Researcher: What surface does this nanobody cover on its target, a DUF1636 domain-containing protein from Alphaproteobacteria?

Target: MATTLHVCTTCRGTAAAPLAEEAGPRPGELLAHALSALPVPEGVTVVPVECLSACTQGCAVALSGPGKWSYVYGRLDPRDADTILTGAAQFEAAEKGLIPWRERPEIFRKQCLARIPPQIVPSQE

Starting nanobody: QLQLVESGGGLVQAGGSMRLSCAASRNIILYVWGWHRQAPGKQRELVAKITLFRPDYADSVKGRFTISRDNTKNTVYLQMNSLKVEDTAVYYCAALDVSTLREYWGQGTQVTVSS

Computed backbone of the complex, before any changes:
């Protein structure tokens, strides 16, 4: 019923724009903060996680939900937060999480790292 | 435009307590907040930071300092307990806008810990 948006809090971003001091907030923390502070679409829950095993791919998030395909996106930036939430709303509204190509935000079209088929549920007779 | 005003600094005896305040001119929810300090002859260092999720502290102040936020007053606090002479520094409030990554800094407040 509900869409989960996991956001990696430990990502250091790409090497192109290194962020503040070593002890300062990491790009992943900033993205997670922005996603949680902006208006979150109905049916979407933002869940910070310490690692999605995509740290070399910049900031990363994962979209999933019951009966839906799951998507991992990378090379994200805290400035993408608004667009990510728009895409999450589209994912929640889409049957099986399959947003029509023409409606996808550019980052969902170009920065998908992986897509995972819906979990298979064994039939019972 | 975000403006920050620190207050609460001054002179305190070792072992004492002090609370610093940082008043913001705007709603504070879209910012990561930090307290930094600079002792004479040393580089500025992060003391504490707070996001929506959790605070983080430098090892030298863990267990003694607490950062907190009051969104209704647009104010961030640094509670400093068990103060040591080495805590003497100018303390700066800093804010990072999570959506633009722009940084804002206060003017600093002096904290002096006497033995």
């Amino acid at each position: 019923m509900a869409t989960t948006l996991h956001v990696c809090t430990t990502c250091r971003g790409t090497a192109a724009a290194p962020l503040a001091e070593e002890a300062g907030p990491r790009p992943g923390e900033l993205l997670a903060h922005a996603l949680s502070a902006l208006p979150v679409p109905e049916g979407v829950t933002v869940v910070p996680v310490e690692c999605l095993s995509a740290c070399t791919q910049g900031c990363a998030v994962a979209l999933s939900g019951p009966g839906k395909w799951s998507y991992v996106y990378g090379r994200l930036d805290p400035r993408d937060a608004d667009t990510i939430l728009t895409g999450a709303a589209q994912f929640e509204a889409a049957e099986k999480g399959l947003i029509p190509w023409r409606e996808r935000p550019e980052i969902f079209r170009k920065q998908c790292l992986a897509r995972i088929p819906p979990q298979i549920v064994p039939s019972q007779e | 435009q975000l403006q920050l005003v620190e207050s609460g600094g001054g002179l305190v005896q070792a072992g004492g307590s002090m609370r610093l305040s940082c008043a913001a001119s705007r709603n504070i929810i879209l910012y990561v907040w930090g307290w930094h300090r600079q002792a004479p002859g040393k580089q500025r260092e992060l003391v504490a930071k707070i996001t929506l999720f959790r605070p983080d502290y430098a090892d030298s102040v863990k267990g003694r300092f607490t950062i907190s936020r009051d969104n209704t007053k647009n104010t961030v606090y640094l509670q400093m307990n068990s103060l040591k002479v080495e805590d003497t520094a100018v303390y700066y409030c800093a804010a990072l806008d999570v959506s633009t990554l722009r940084e804002y800094w206060g003017q600093g407040t002096q904290v002096t810990v006497s033995s």

Modeller: It covers one face of a helix, the loop leading into it and a few neighbouring residues. None of these nanobodies has been made or assayed, so structures and outcomes alike are predictions. Numbering runs sequentially along each chain, without an antibody scheme.

Researcher: What happens with the binder's Tyr31 to Thr in CDR1, together with Arg54 to Asn in CDR2?

Modeller: The variant is predicted to bind worse. It gives up an aromatic ring and a positive charge, but neither it nor the start docks reliably, so contacts offer no explanation. The start remains the parent sequence, which only a better variant replaces.

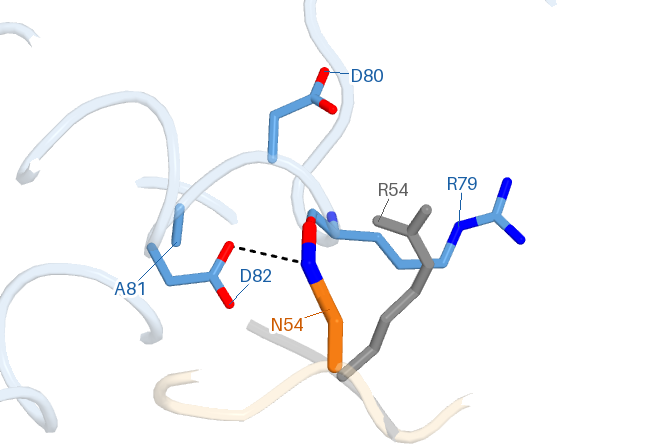
Arg54 to Asn near target Arg79, Asp80 and Asp82, with the old binder laid onto the new pose, old side chain gray, new orange and target residues blue. Each close-up shows one of several predicted models, with close polar atoms joined by dashes; the description keeps to bonds found in a majority of the models.

Researcher: And Thr100 to Trp in CDR3?

Modeller: This substitution is predicted to destabilize the complex. A small polar side chain becomes a large aromatic one, and the binder's placement stays uncertain.

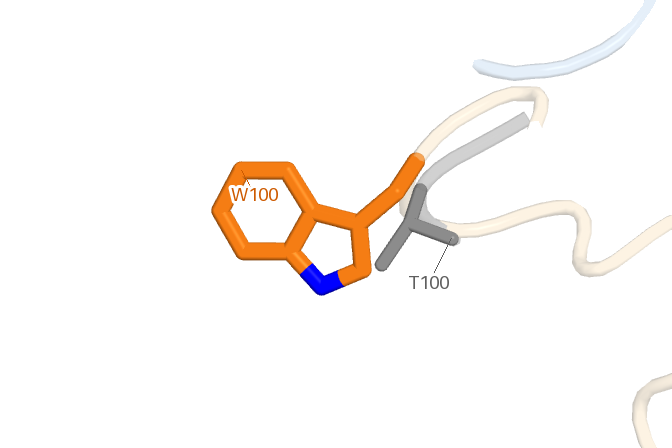
Thr100 to Trp, with the old binder laid onto the new pose and no target residue close enough to draw.

Researcher: What about Val32 to Phe in CDR1?

Modeller: It is predicted to bind worse too. The side chain is bulkier, but without a trustworthy pose I cannot say what it meets.

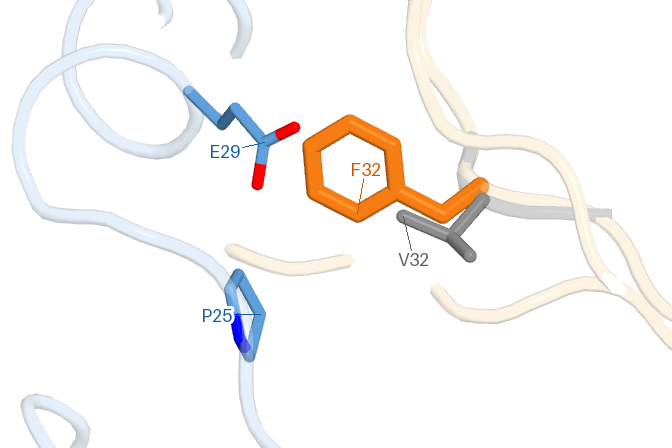
Val32 to Phe near target Pro25 and Glu29, with the old binder laid onto the new pose.

Researcher: How does Val98 to Thr in CDR3 fare?

Modeller: Worse binding is predicted. Threonine keeps valine's branched shape and swaps a methyl for a hydroxyl, but the docking is again too uncertain to interpret.

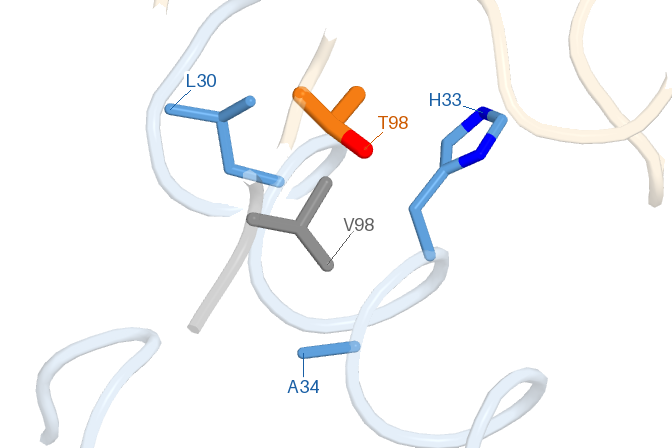
Val98 to Thr with target Leu30, His33 and Ala34.

Researcher: What does Lys49 to Tyr in CDR2 do?

Modeller: It is predicted to stabilize the complex greatly. The binder now has a well-defined pose, with Tyr49 lying against the target's Gly24 and Pro25 and hydrogen bonding to its Glu29. A flat ring plausibly suits the exposed glycine backbone and neighbouring proline. This variant becomes the parent sequence.

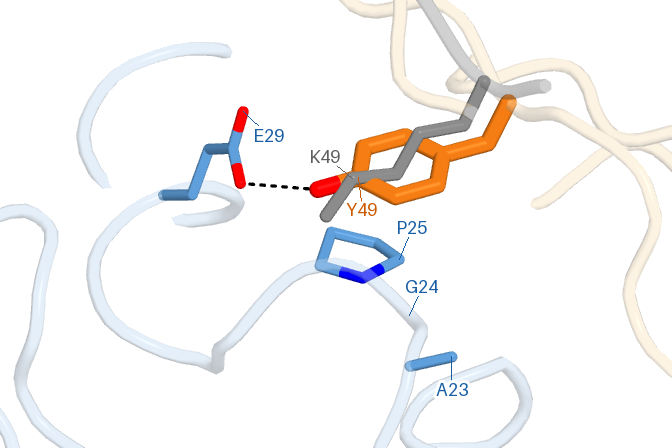
Lys49 to Tyr with target Gly24, Pro25 and Glu29.

Researcher: Suppose Val32 goes to Trp while Tyr49 returns to Lys?

Modeller: That pair is predicted to bind far worse. In the parent sequence, Val32 rests against target Leu30 and His33 while Tyr49 holds the loop; the variant has no dependable pose. Crowding by tryptophan, loss of the tyrosine ring or both could be responsible.

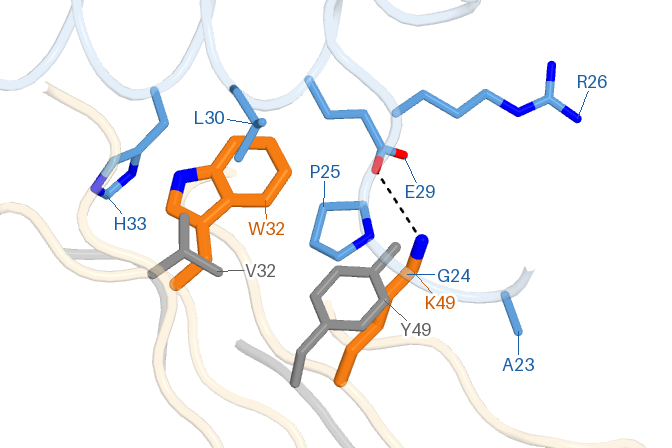
Val32 to Trp and Tyr49 to Lys with target Gly24, Pro25, Glu29, Leu30 and His33.

Researcher: And Val98 to Tyr?

Modeller: It is predicted to destabilize the complex severely. Tyrosine keeps valine's contacts with target His33 and Ala34 and also reaches Ala37. However, binder Leu30 loses target Ala37 and Leu38, and binder Phe53 loses target His33. The larger ring seems to displace other parts of the binder from the helix.

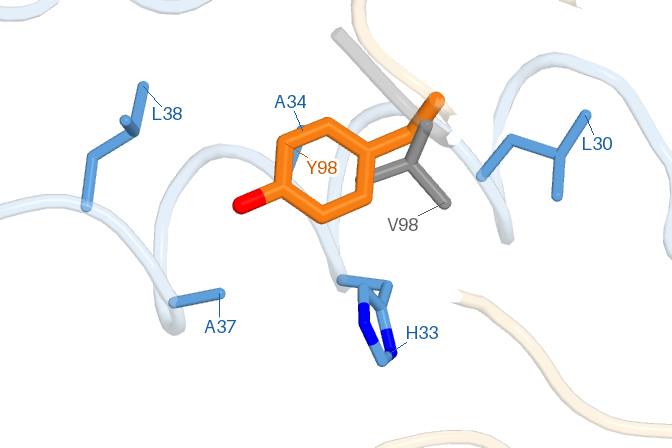
Val98 to Tyr with target His33, Ala34 and Ala37.

Researcher: What of Leu96 to Lys with Val98 to Ile, both in CDR3?

Modeller: The variant is predicted to bind worse. Leu96 touches target Pro18, Leu19 and Leu30, whereas lysine keeps only the last. Ile98 retains valine's partners, but binder Leu30 again leaves target Ala37 and Leu38. Either charge on a nonpolar patch or extra bulk at 98 might be the cost.

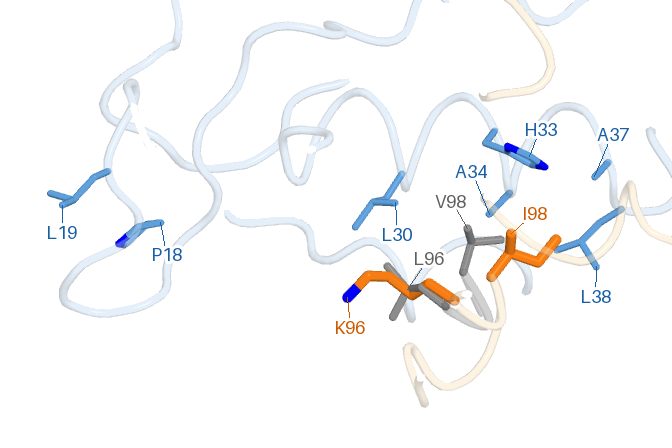
Leu96 to Lys and Val98 to Ile with target Pro18, Leu19, Leu30, His33 and Ala34.

Researcher: How about Val32 to Ala?

Modeller: This one is predicted to bind better, and it is carried forward. Alanine only grazes target Leu19, Leu30 and His33, and binder Tyr49 loses its hydrogen bond to target Glu29, so contacts alone do not explain the gain. Perhaps a smaller side chain lets CDR1 sit more comfortably against the helix.

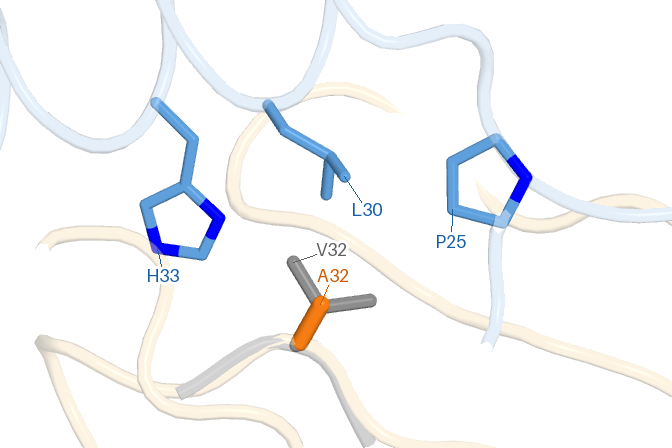
Val32 to Ala with target Pro25, Leu30 and His33.

Researcher: What comes of Tyr49 to Arg plus Phe53 to Tyr in CDR2?

Modeller: Together they are predicted to destabilize the complex strongly. Both keep the old packing, with Tyr53 on target Ala32, His33 and Pro48. Arg49 adds hydrogen bonds to the target backbone at Ala23 and Gly24, and Tyr53 to target Ser36 and the Ala32 backbone. These bonds may not repay the cost of stripping water from polar groups, though neither substitution is isolated.

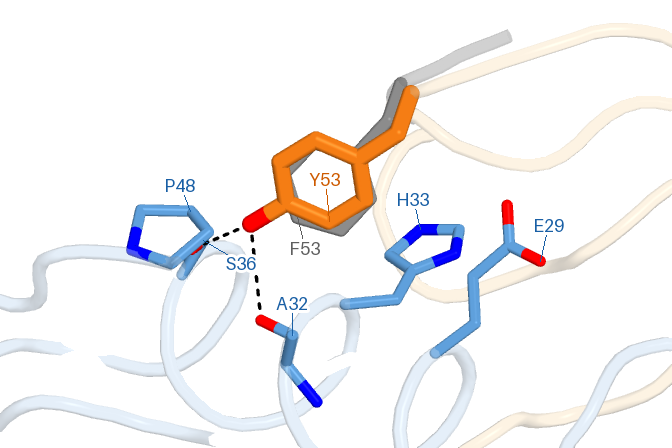
Phe53 to Tyr with target Ala32, His33, Ser36 and Pro48.

Researcher: And the binder's Ala32 to Pro?

Modeller: It is predicted to bind much worse. Proline sits more firmly on target Leu30 and His33, but the backbone hydrogen bond to that histidine shifts from binder Ile29 to binder Leu30, which loses target Leu38. Proline's constrained backbone probably reshapes CDR1.

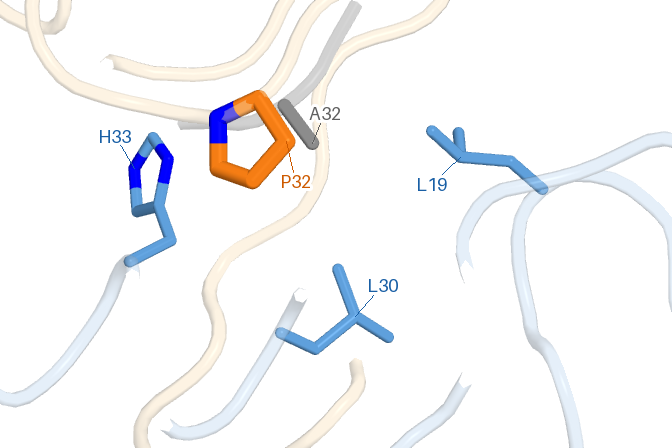
Ala32 to Pro with target Leu19, Leu30 and His33.

Researcher: What about Tyr49 to Lys alongside Ser99 to Thr in CDR3?

Modeller: Predicted binding is about the same, so the parent sequence stays. Lys49 still lies on target Gly24 and Pro25 and hydrogen bonds to the loop backbone. Thr99 settles against target Leu38, while binder Arg54 loses its salt bridge to target Glu29. Gains and losses may cancel, and in this setting a defined pose does not require tyrosine.

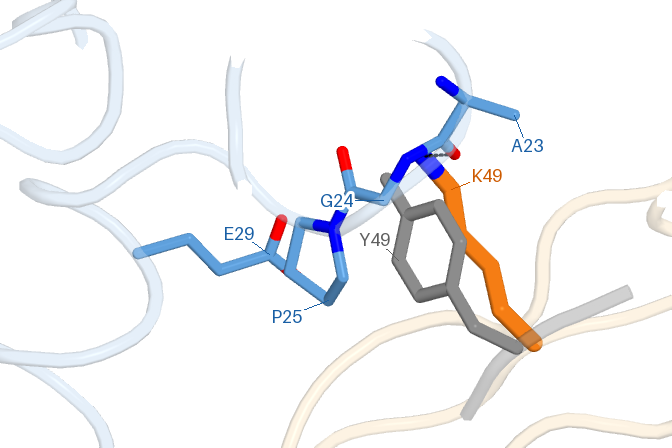
Tyr49 to Lys with target Ala23, Gly24, Pro25 and Glu29.

Researcher: How does Phe53 to Asn turn out?

Modeller: The substitution is predicted to destabilize the complex. Phenylalanine spans target Ala32, His33 and Pro48, whereas asparagine makes no lasting contact, and binder Arg54 loses its salt bridge. A short polar side chain appears unable to cover this patch.

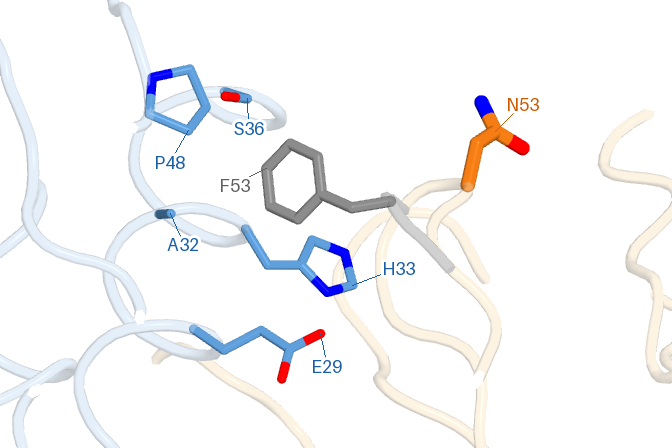
Phe53 to Asn with target Glu29, Ala32, His33 and Pro48.

Researcher: And the binder's Trp33 to His in CDR1, combined with Ser99 to Thr?

Modeller: This variant is predicted to bind better and becomes the parent sequence. Trp33 has no persistent target contact, while the histidine brushes target Leu19. Ser99 only skims target Ala34, Leu38, Pro78 and Arg79; threonine, with its extra methyl, rests against that leucine. Either substitution could supply the gain.

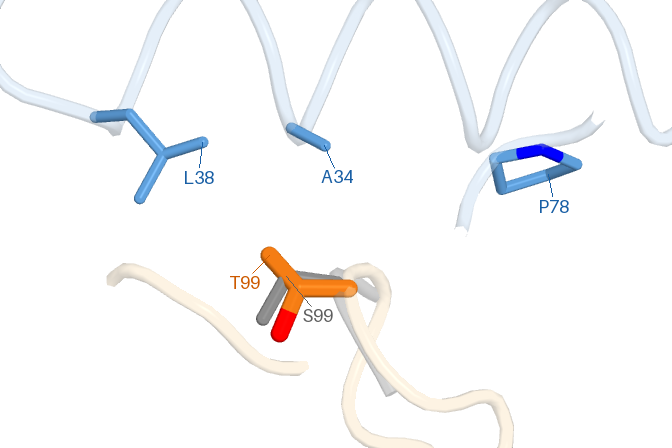
Ser99 to Thr with target Ala34, Leu38 and Pro78.

Researcher: What happens with the binder's Leu30 to Asn in CDR1 and Tyr49 to Lys?

Modeller: Far worse binding is predicted. Leucine covers target Ala37 and Leu38, but asparagine hardly reaches target His33 and Ala37. Lys49 keeps the loop packing, while binder Leu96 loses target Leu19. Since lysine is tolerated in an earlier variant with Thr99, I suspect the lost leucine, though the pair cannot prove it.

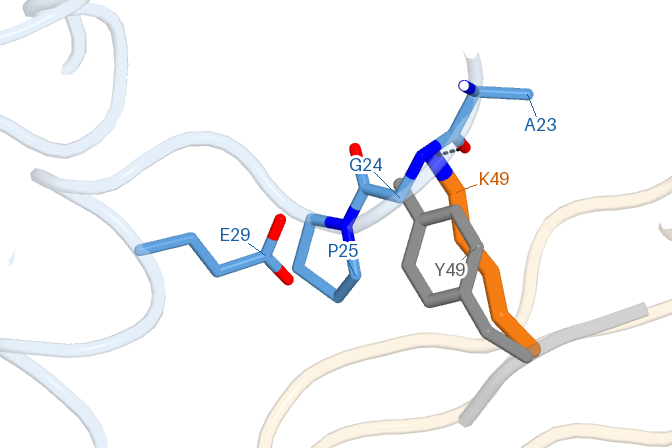
Tyr49 to Lys with target Ala23, Gly24 and Pro25.

Researcher: And Phe53 to Leu?

Modeller: It is predicted to bind about equally well, leaving the parent sequence unchanged. Leucine meets the same target Ala32, His33 and Pro48, suggesting that nonpolar bulk matters more here than aromaticity.

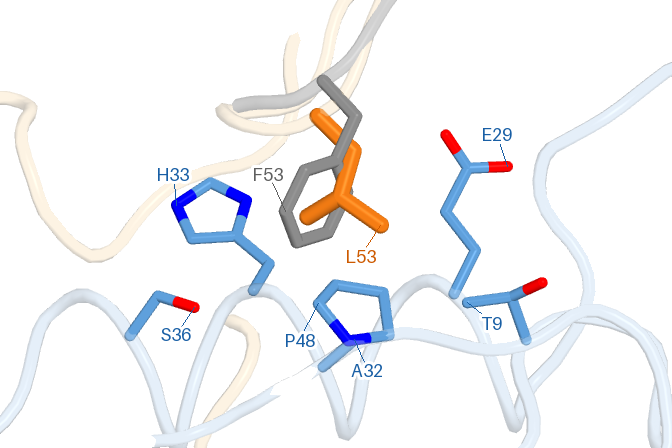
Phe53 to Leu with target Ala32, His33, Ser36 and Pro48.

Researcher: Which variant is best overall?

Modeller: The one carrying Val32 to Ala, Trp33 to His, Lys49 to Tyr and Ser99 to Thr. It is predicted to bind far better than the start, with a confidently modelled interface.

Final nanobody: QLQLVESGGGLVQAGGSMRLSCAASRNIILYAHGWHRQAPGKQRELVAYITLFRPDYADSVKGRFTISRDNTKNTVYLQMNSLKVEDTAVYYCAALDVTTLREYWGQGTQVTVSS

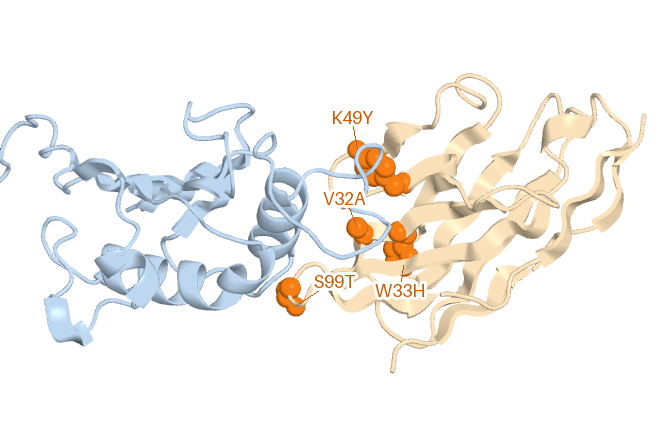
The whole final complex, target pale blue and binder pale orange, with side chains that differ from the start as orange spheres.

Researcher: So what does this target want from a binder?

Modeller: The predictions favor nonpolar side chains of fitting size. Binder Leu30 covers target Ala37 and Leu38, binder Leu96 covers target Leu19 and Leu30, and binder Val98 fits target His33 and Ala34. Phe or Leu serves at binder position 53, and Thr99 adds contact with target Leu38.

They also favor a small alanine at binder position 32 and tyrosine at 49, over the target's Gly24 and Pro25, although lysine can serve in some settings. In the final model, target His33 hydrogen bonds to the backbone of binder Ile29 and Leu52, and target Glu29 pairs with binder Thr51 and Arg54.

On the binder, the predictions argue against large rings or proline at 32, tyrosine or threonine at 98, and asparagine at 53. Paired substitutions also cast doubt on polar side chains at 30 and 96, and extra hydrogen bonds alone do not ensure better predicted binding.